# Mutating a minibinder against a Gemmatimonadota MutT

The surface covered by this binder consists of an exposed β-strand, the loops around it and a neighbouring helix, with aromatic and charged side chains close together. It belongs to the DNA mismatch repair protein MutT from Gemmatimonadota, and the sequence used may be a single domain of it. All structures and outcomes here were computed by a prediction model, so real binding may differ.

Target sequence: MANRSLREVARLVLLDANGSILLVRYRDERPGRPSSYWAPPGGALEQSETHRAAAARELREETGLNADIGAELWQRSFDVDLGQGPVHQVERYFLVRLDVVTPRVANSSPEAICEHRWWSLAELETTPDVVFPDGLAASLASIPTMVNGDAA

Starting 65-residue binder: SLEEVGEKIISILRERHKDPEMELLSIEEAPNEDSPDGEMIYVVDVRNSKGETMRLKLPLEFADQ

A model of the two together, with the target as the first chain:
Amino acid sequence: MANRSLREVARLVLLDANGSILLVRYRDERPGRPSSYWAPPGGALEQSETHRAAAARELREETGLNADIGAELWQRSFDVDLGQGPVHQVERYFLVRLDVVTPRVANSSPEAICEHRWWSLAELETTPDVVFPDGLAASLASIPTMVNGDAA
Amino acid sequence: SLEEVGEKIISILRERHKDPEMELLSIEEAPNEDSPDGEMIYVVDVRNSKGETMRLKLPLEFADQ
Repeated sequence: MANRSLREVARLVLLDANGSILLVRYRDERPGRPSSYWAPPGGALEQSETHRAAAARELREETGLNADIGAELWQRSFDVDLGQGPVHQVERYFLVRLDVVTPRVANSSPEAICEHRWWSLAELETTPDVVFPDGLAASLASIPTMVNGDAA
Repeated sequence: SLEEVGEKIISILRERHKDPEMELLSIEEAPNEDSPDGEMIYVVDVRNSKGETMRLKLPLEFADQ
């Protein structure tokens, strides 16, 4: 029985002032898979990095933004074979709220990232595009709307 | 009861995620460790029809929907 390696990932549920989420279109060239998919920005932890430190680093690297990393919202666990045998992947998702509508973001990894796009909940509910995680629109609808000063 | 809350939550999640095969693995009422307020939440583990597990942190009022 093959031992499964662990891959730890931090991702950002990055919301603008209207509650739209930033998604990243990643290239996927594996056979039998969609050619690209949308997902929240993020990536694997680096050596000795906490999930929160990774979230902050990935925010800067994938968007050019600096913001406080908020509460952890969700965790996903799944098995995947990336061509080198089975991997158990754990993704932890952190809320980041911005005070501006659809701010400009930088693409500092153009070889891996095709584009960034701000998505409303309504757009997510109707898109024919492949979006991960499954049920993202449902999960977003459950996040409480908070004004500044209510979070503590 | 927590069992009744769990049944309501999984019913809501199945509908919202359009996944009638979604399974409730566990439910716990716990303080939110990621919040300075420590407000009580439900911590819920589910498995979707693709075999993926998810851990969700849900406000207590989620079960009232």

At the start, the binder's third strand paired with the target strand through backbone hydrogen bonds, from T53 to target S77 and from R55 to target Q75. Binder D34, K50 and E52 formed salt bridges with target R52, D134 and R76, respectively, while binder R16, H17 and F62 met the target helix. Each variant was built on and compared with the reference, meaning the best design so far.

## E52R and M54E

Computed binding went down with E52R and M54E, both in the third strand, and the starting design remained the reference. Binder E52 had paired with target R76 and rested on F78, while M54 only grazed the target. The variant could not be placed reliably. An arginine facing target R76 would turn attraction into repulsion, a plausible cause, although M54E may have contributed.

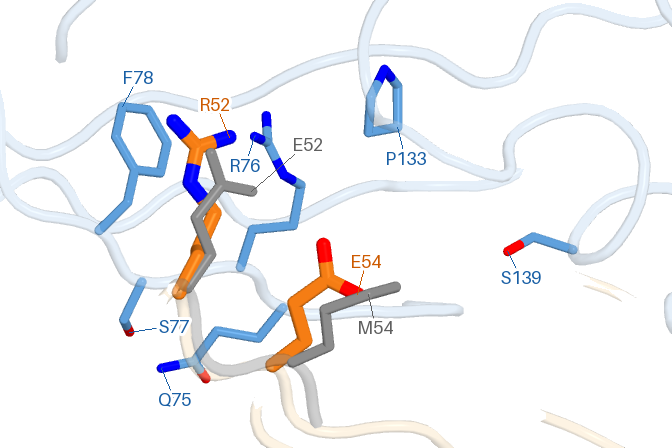
E52R and M54E overlaid on the earlier pose near target Q75, R76 and F78, with old side chains gray, new ones orange and target residues blue. The close-ups each come from a single predicted structure, whose polar contacts are dashed; the text follows the consensus of the predictions, so the two can differ.

## K57E and F62I

The pair K57E and F62I was predicted to be deleterious and was dropped. Binder K57 had lightly touched target E72 and L73, and F62, in the second helix, had leaned on target S142. No dependable pose emerged. A glutamate beside target E72 may be repelled, and isoleucine may not replace the ring's packing.

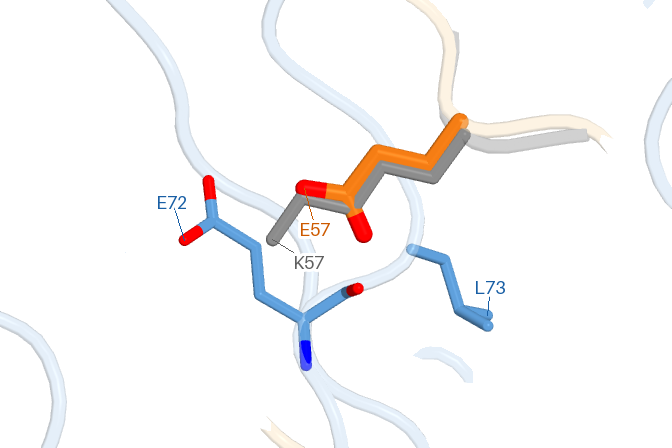
K57E superimposed on the earlier pose, beside target E72 and L73.

## P36A and D37N

P36A with D37N was predicted to be neutral, so the reference stayed. Neither loop position held a steady target contact before or after. Binder T53 gained a hydrogen bond to target S77 and M54 settled against target R76, without a net benefit.

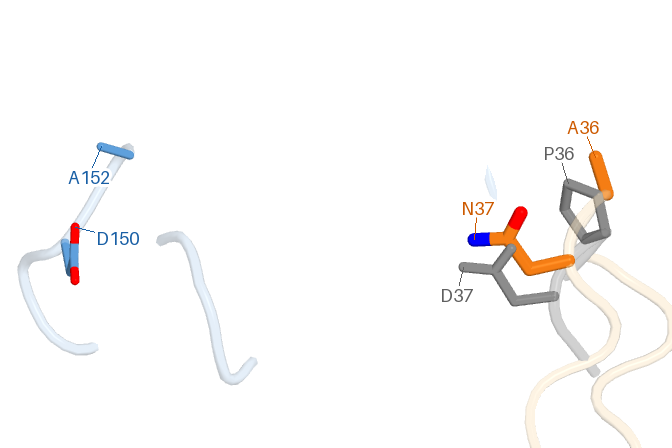
P36A and D37N, shown with target D150 and A152.

## N48H and R55E

Combining N48H and R55E lowered computed binding, and neither was kept. N48, in the binder's second strand, had no stable partner on the target, whereas R55 made a backbone hydrogen bond with target Q75. The variant's placement was uncertain. Glutamate can make the same backbone bond, so its side chain may be the issue, perhaps because acidic target E72 lies nearby.

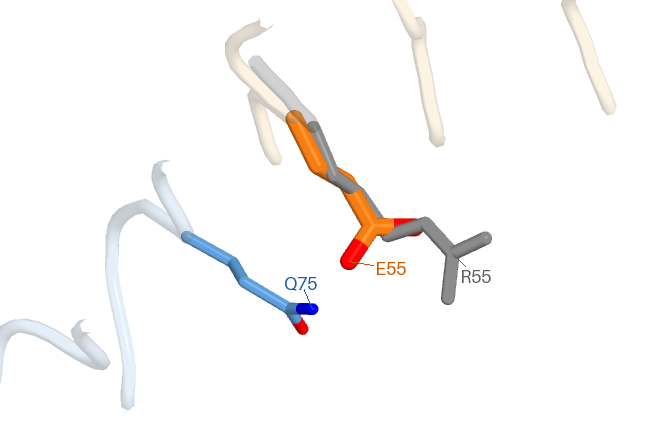
R55E next to target Q75.

## P36V and R55E

R55E together with P36V was also predicted to be deleterious and was discarded. Binder P36 had made no steady contact, and the model again found no convincing pose in which to assess the pairing with target Q75. Two losses sharing R55E cast suspicion on that glutamate, though it was never tested alone.

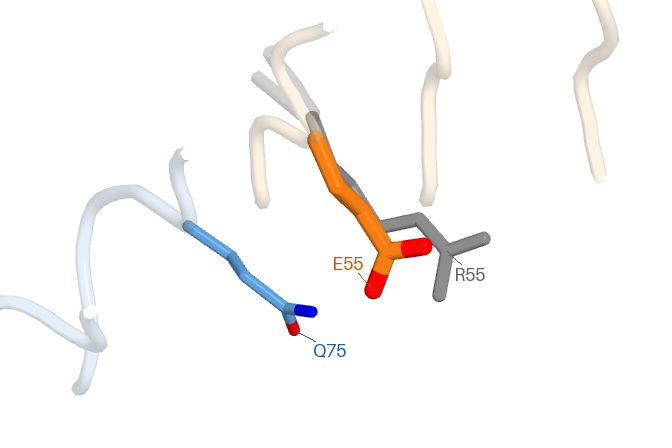
The R55E mutation of this variant, with target Q75.

## M54W and R55W

With M54W and R55W, computed binding went up sharply, and this variant became the reference. Where methionine had only brushed the surface, binder W54 packed against target W74, R76 and P133. Binder W55 kept the backbone bond to target Q75 and added packing on E72, W74 and Q75. Elsewhere, binder K57 gained a hydrogen bond to the backbone of target E72, while H17 lost touch with target G135.

Adjacent strand residues point in opposite directions, so the two broad rings probably buried surface on both faces of the paired strands. Their individual shares of the gain are unknown.

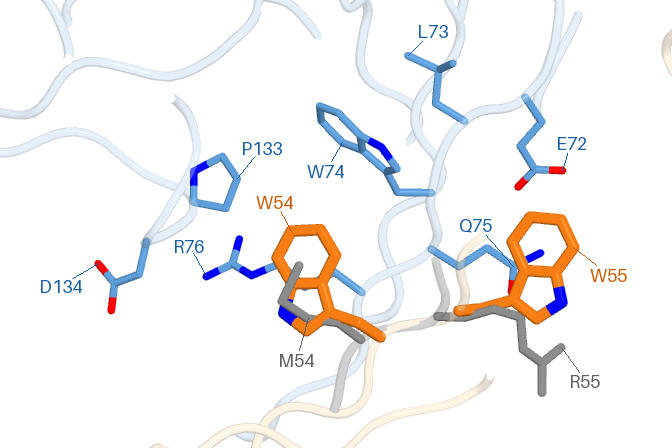
M54W and R55W among target E72, W74, Q75, R76 and P133.

## H17F and E52D

H17F plus E52D reduced computed binding, leaving the double-tryptophan reference in place. In the binder's first helix, F17 reached target G135 and S139 as well as A138, which histidine already touched. D52 kept the salt bridge to target R76 and the contact with F78, but binder K50 stopped packing against target D134. The shorter acid may have strained that region, or phenylalanine may suit its partly polar site less well. The contacts do not settle which.

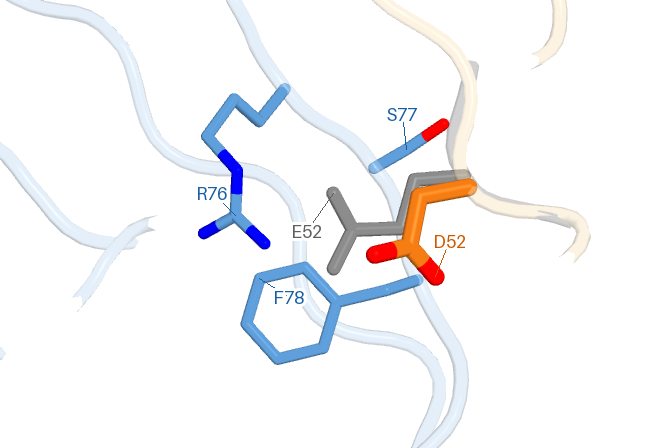
E52D alongside target R76, S77 and F78.

## K8R and L56I

The combination of K8R and L56I was predicted to be beneficial, and both were carried forward. Binder position 8 had no steady target contact with either side chain. L56 had packed on target W74, whereas I56 only skimmed L73 and W74. However, binder K57 gained a backbone-to-backbone hydrogen bond with target L73, and H17 and F62 picked up packing on target G135 and S142, respectively.

β-branched isoleucine favors strand geometry and may have helped extend the pairing, although an indirect effect of K8R cannot be excluded.

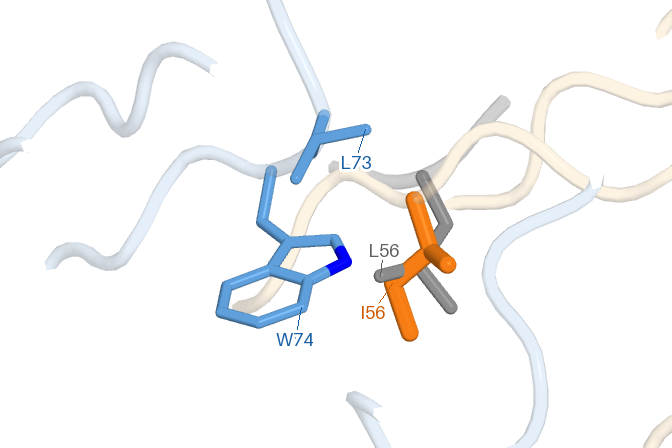
L56I near target L73 and W74.

## N32D and E61Y

Computed binding rose with N32D and E61Y, giving a new reference. Binder loop position 32 made no lasting target contact in either form. In the second helix, E61 had none either, and Y61 just reached target P144. So faint a contact explains little of the gain, and neither mutation can be singled out.

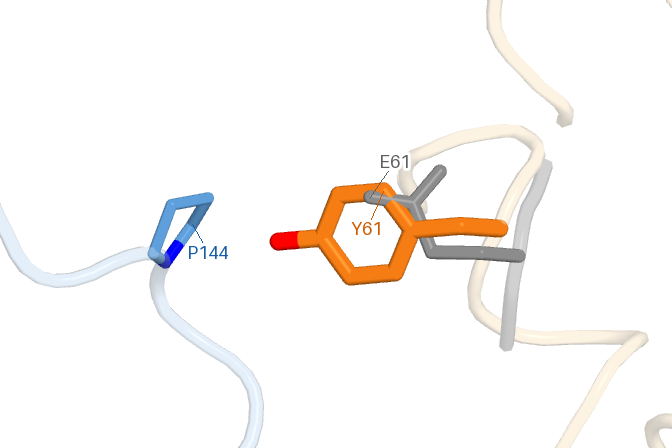
E61Y with target P144.

## W54I and K57P

W54I and K57P were together predicted to be strongly deleterious and were rejected. Binder I54 still touched target R76 but lost the tryptophan's contacts with W74 and P133. P57 rested on target L73, without the lysine's hydrogen bonds to E72 and L73, and binder H17 came away from target G135. Proline has no backbone NH to donate, so the variant probably suffered from both shorter strand pairing and reduced packing.

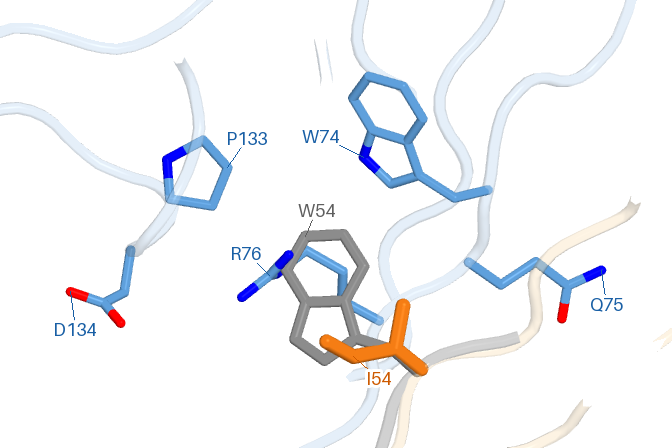
W54I with target W74, R76 and P133 around it.

## W55R and Y61F

Introducing W55R and Y61F brought computed binding down, so the reference was unchanged. Binder R55 preserved the backbone bond to target Q75 but gave up the ring's packing on E72, W74 and Q75. F61 grazed target P144 much as tyrosine had, which makes the missing tryptophan the likelier cause.

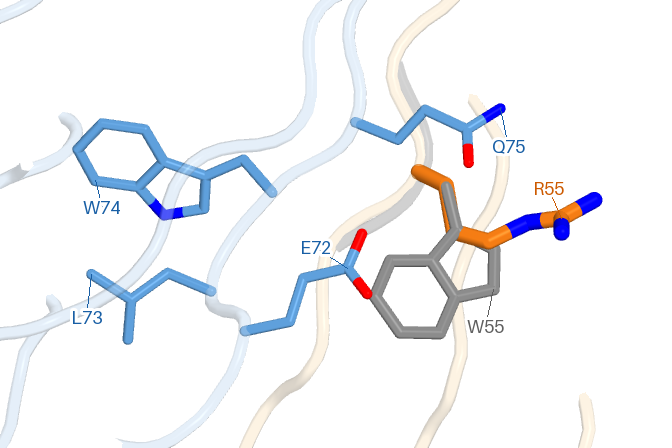
W55R beside target E72, L73, W74 and Q75.

## Y61F and F62D

A steep fall in computed binding followed Y61F and F62D, and both were set aside. Binder position 61 lost its light touch on target P144, position 62 no longer met target S142, and the backbone bond between binder K57 and target L73 disappeared. Replacing a hydrophobic ring with a small charged group may have unsettled the second helix and the strand leading into it.

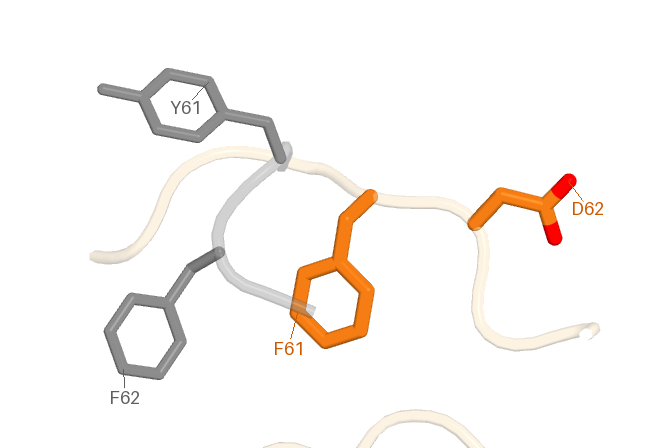
Y61F and F62D, with the old binder laid onto the new pose and no target residue near enough to draw.

## D34N and E52R

D34N with E52R was predicted to be highly deleterious and was not retained. In the reference, binder D34 formed a salt bridge with target R52, touched A71 and hydrogen-bonded to the E72 backbone, while binder E52 paired with target R76. The variant had no trustworthy pose. Neutralizing one acid and reversing the other probably removed charge anchors at both ends of the target strand.

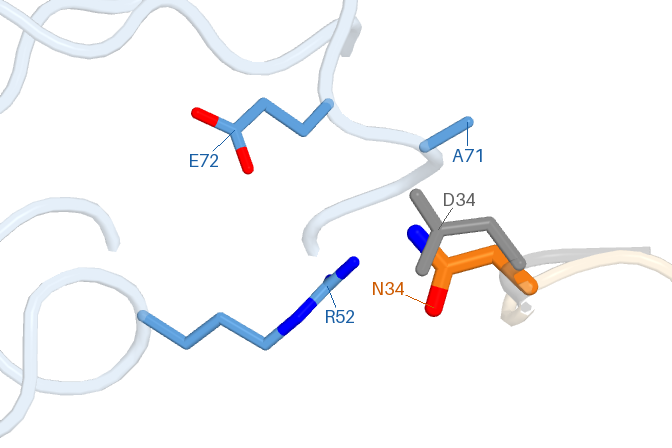
D34N placed on the earlier pose, near target R52, A71 and E72.

## K50G and K57E

Computed binding dropped heavily for K50G and K57E, and the reference stood. Binder K50 had formed a salt bridge with target D134, and K57 had lain against target E72 while pairing with L73. The new complex was too uncertain to read. A lost salt bridge and a new acid beside target E72 are both reasonable explanations, the latter consistent with the earlier K57E variant.

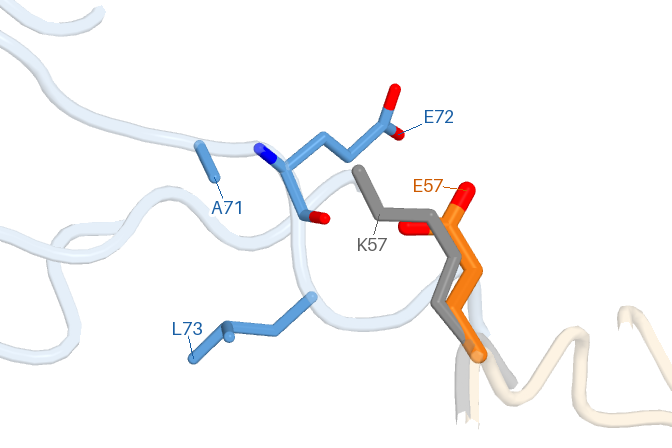
K57E mapped onto the earlier pose with target A71, E72 and L73.

## E52L and W55F

The variant carrying E52L and W55F showed a large decrease in computed binding and was dropped. The model could not position it with confidence. Leucine cannot reproduce the salt bridge from binder E52 to target R76, and phenylalanine offers less surface than tryptophan to target E72, W74 and Q75. Whether F55 alone would be tolerated remained open.

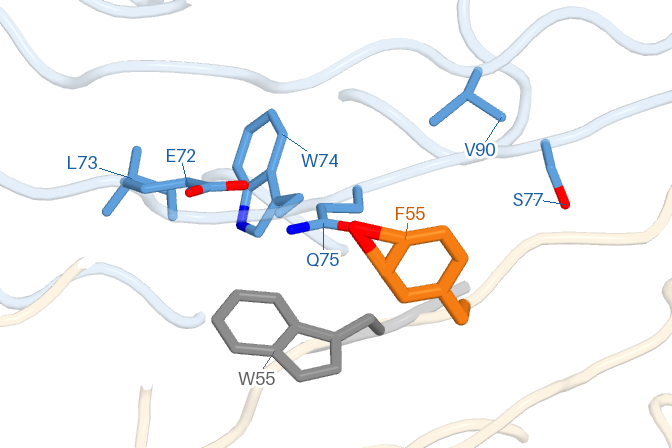
W55F with target residues including E72, W74, Q75 and V90.

## D34Y and Y61P

D34Y and Y61P sent computed binding far down, and neither was adopted. Binder Y34 lay against target R52, G70 and A71, but lacked the aspartate's salt bridge and its hydrogen bond to the target E72 backbone. P61 lost the light contact with target P144. Packing may be a poor substitute for those polar bonds, and proline may also have distorted the binder's second helix.

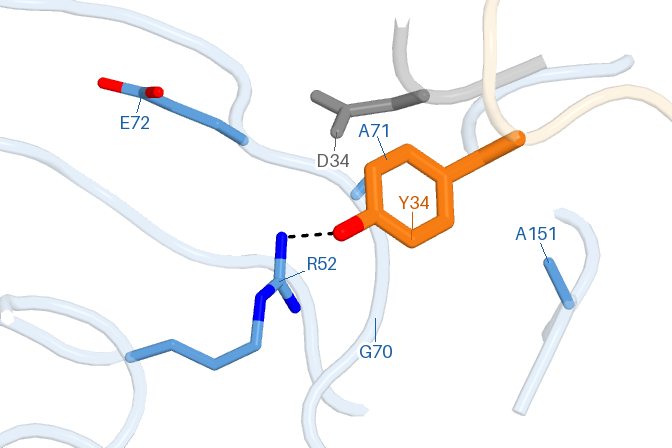
D34Y near target R52, G70, A71 and E72.

## H17P and K57R

Pairing H17P with K57R was predicted to be severely deleterious, so the reference was kept. Binder H17 had rested on target G135 and A138, and K57 had engaged target E72 and L73. No reliable arrangement was found for the variant. Arginine preserves both the charge and the backbone NH, so proline disrupting the first helix is the more natural suspect.

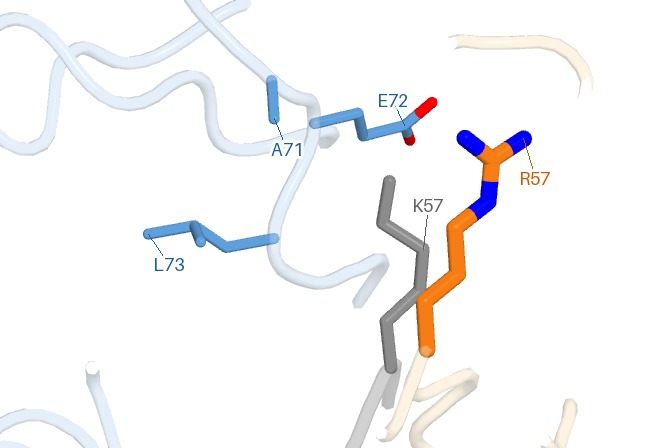
K57R alongside target A71, E72 and L73.

## H17F and W55R

With H17F and W55R, computed binding went down by a wide margin, and the variant was rejected. Binder F17 added target S139 to the histidine's contacts, while R55 retained only the backbone bond to target Q75. Each mutation had appeared in a more moderate loss, so their costs may have added up.

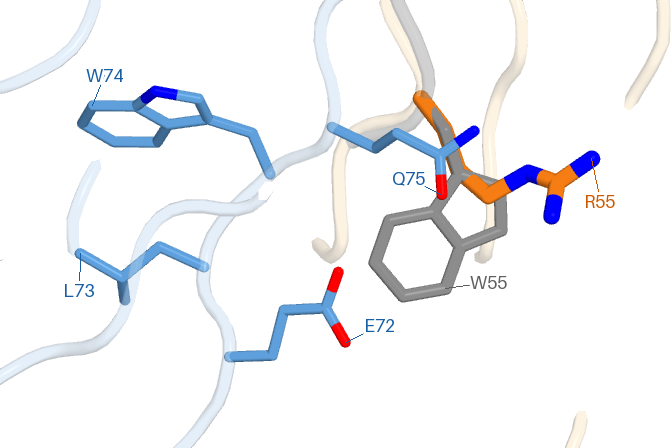
W55R in this variant, with target E72, L73, W74 and Q75.

## The final design

The best design came from the N32D and E61Y variant and carried K8R, N32D, M54W, R55W, L56I and E61Y. Its computed binding was far above that of the start, and its interface was predicted with confidence.

Final sequence: SLEEVGERIISILRERHKDPEMELLSIEEAPDEDSPDGEMIYVVDVRNSKGETWWIKLPLYFADQ

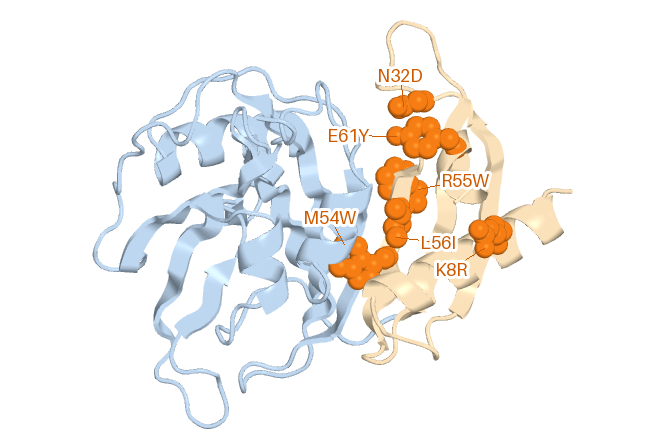
The whole final complex, with the target pale blue, the binder pale orange and side chains that differ from the start as orange spheres.

## What this target wants

The predictions favored a binder strand whose backbone at positions 53, 55 and 57 paired with target S77, Q75 and L73, with tryptophans at 54 and 55 packing around target W74. Complementary charges surrounded this core: binder D34 for target R52, K50 for target D134, E52 for target R76, and K57 beside target E72. Against the target helix, the preferred design kept binder R16 as a hydrogen-bonding partner and the rings of H17 and F62 for packing. Binder I56 and Y61 belonged to beneficial pairs, but neither was tested alone.

The predictions disfavored variants with acids at binder positions 55, 57 or 62, smaller replacements for the tryptophans, broken salt bridges, or prolines in the paired strand or helices. Because every variant carried two mutations, these preferences are firmer as a pattern than for any single residue.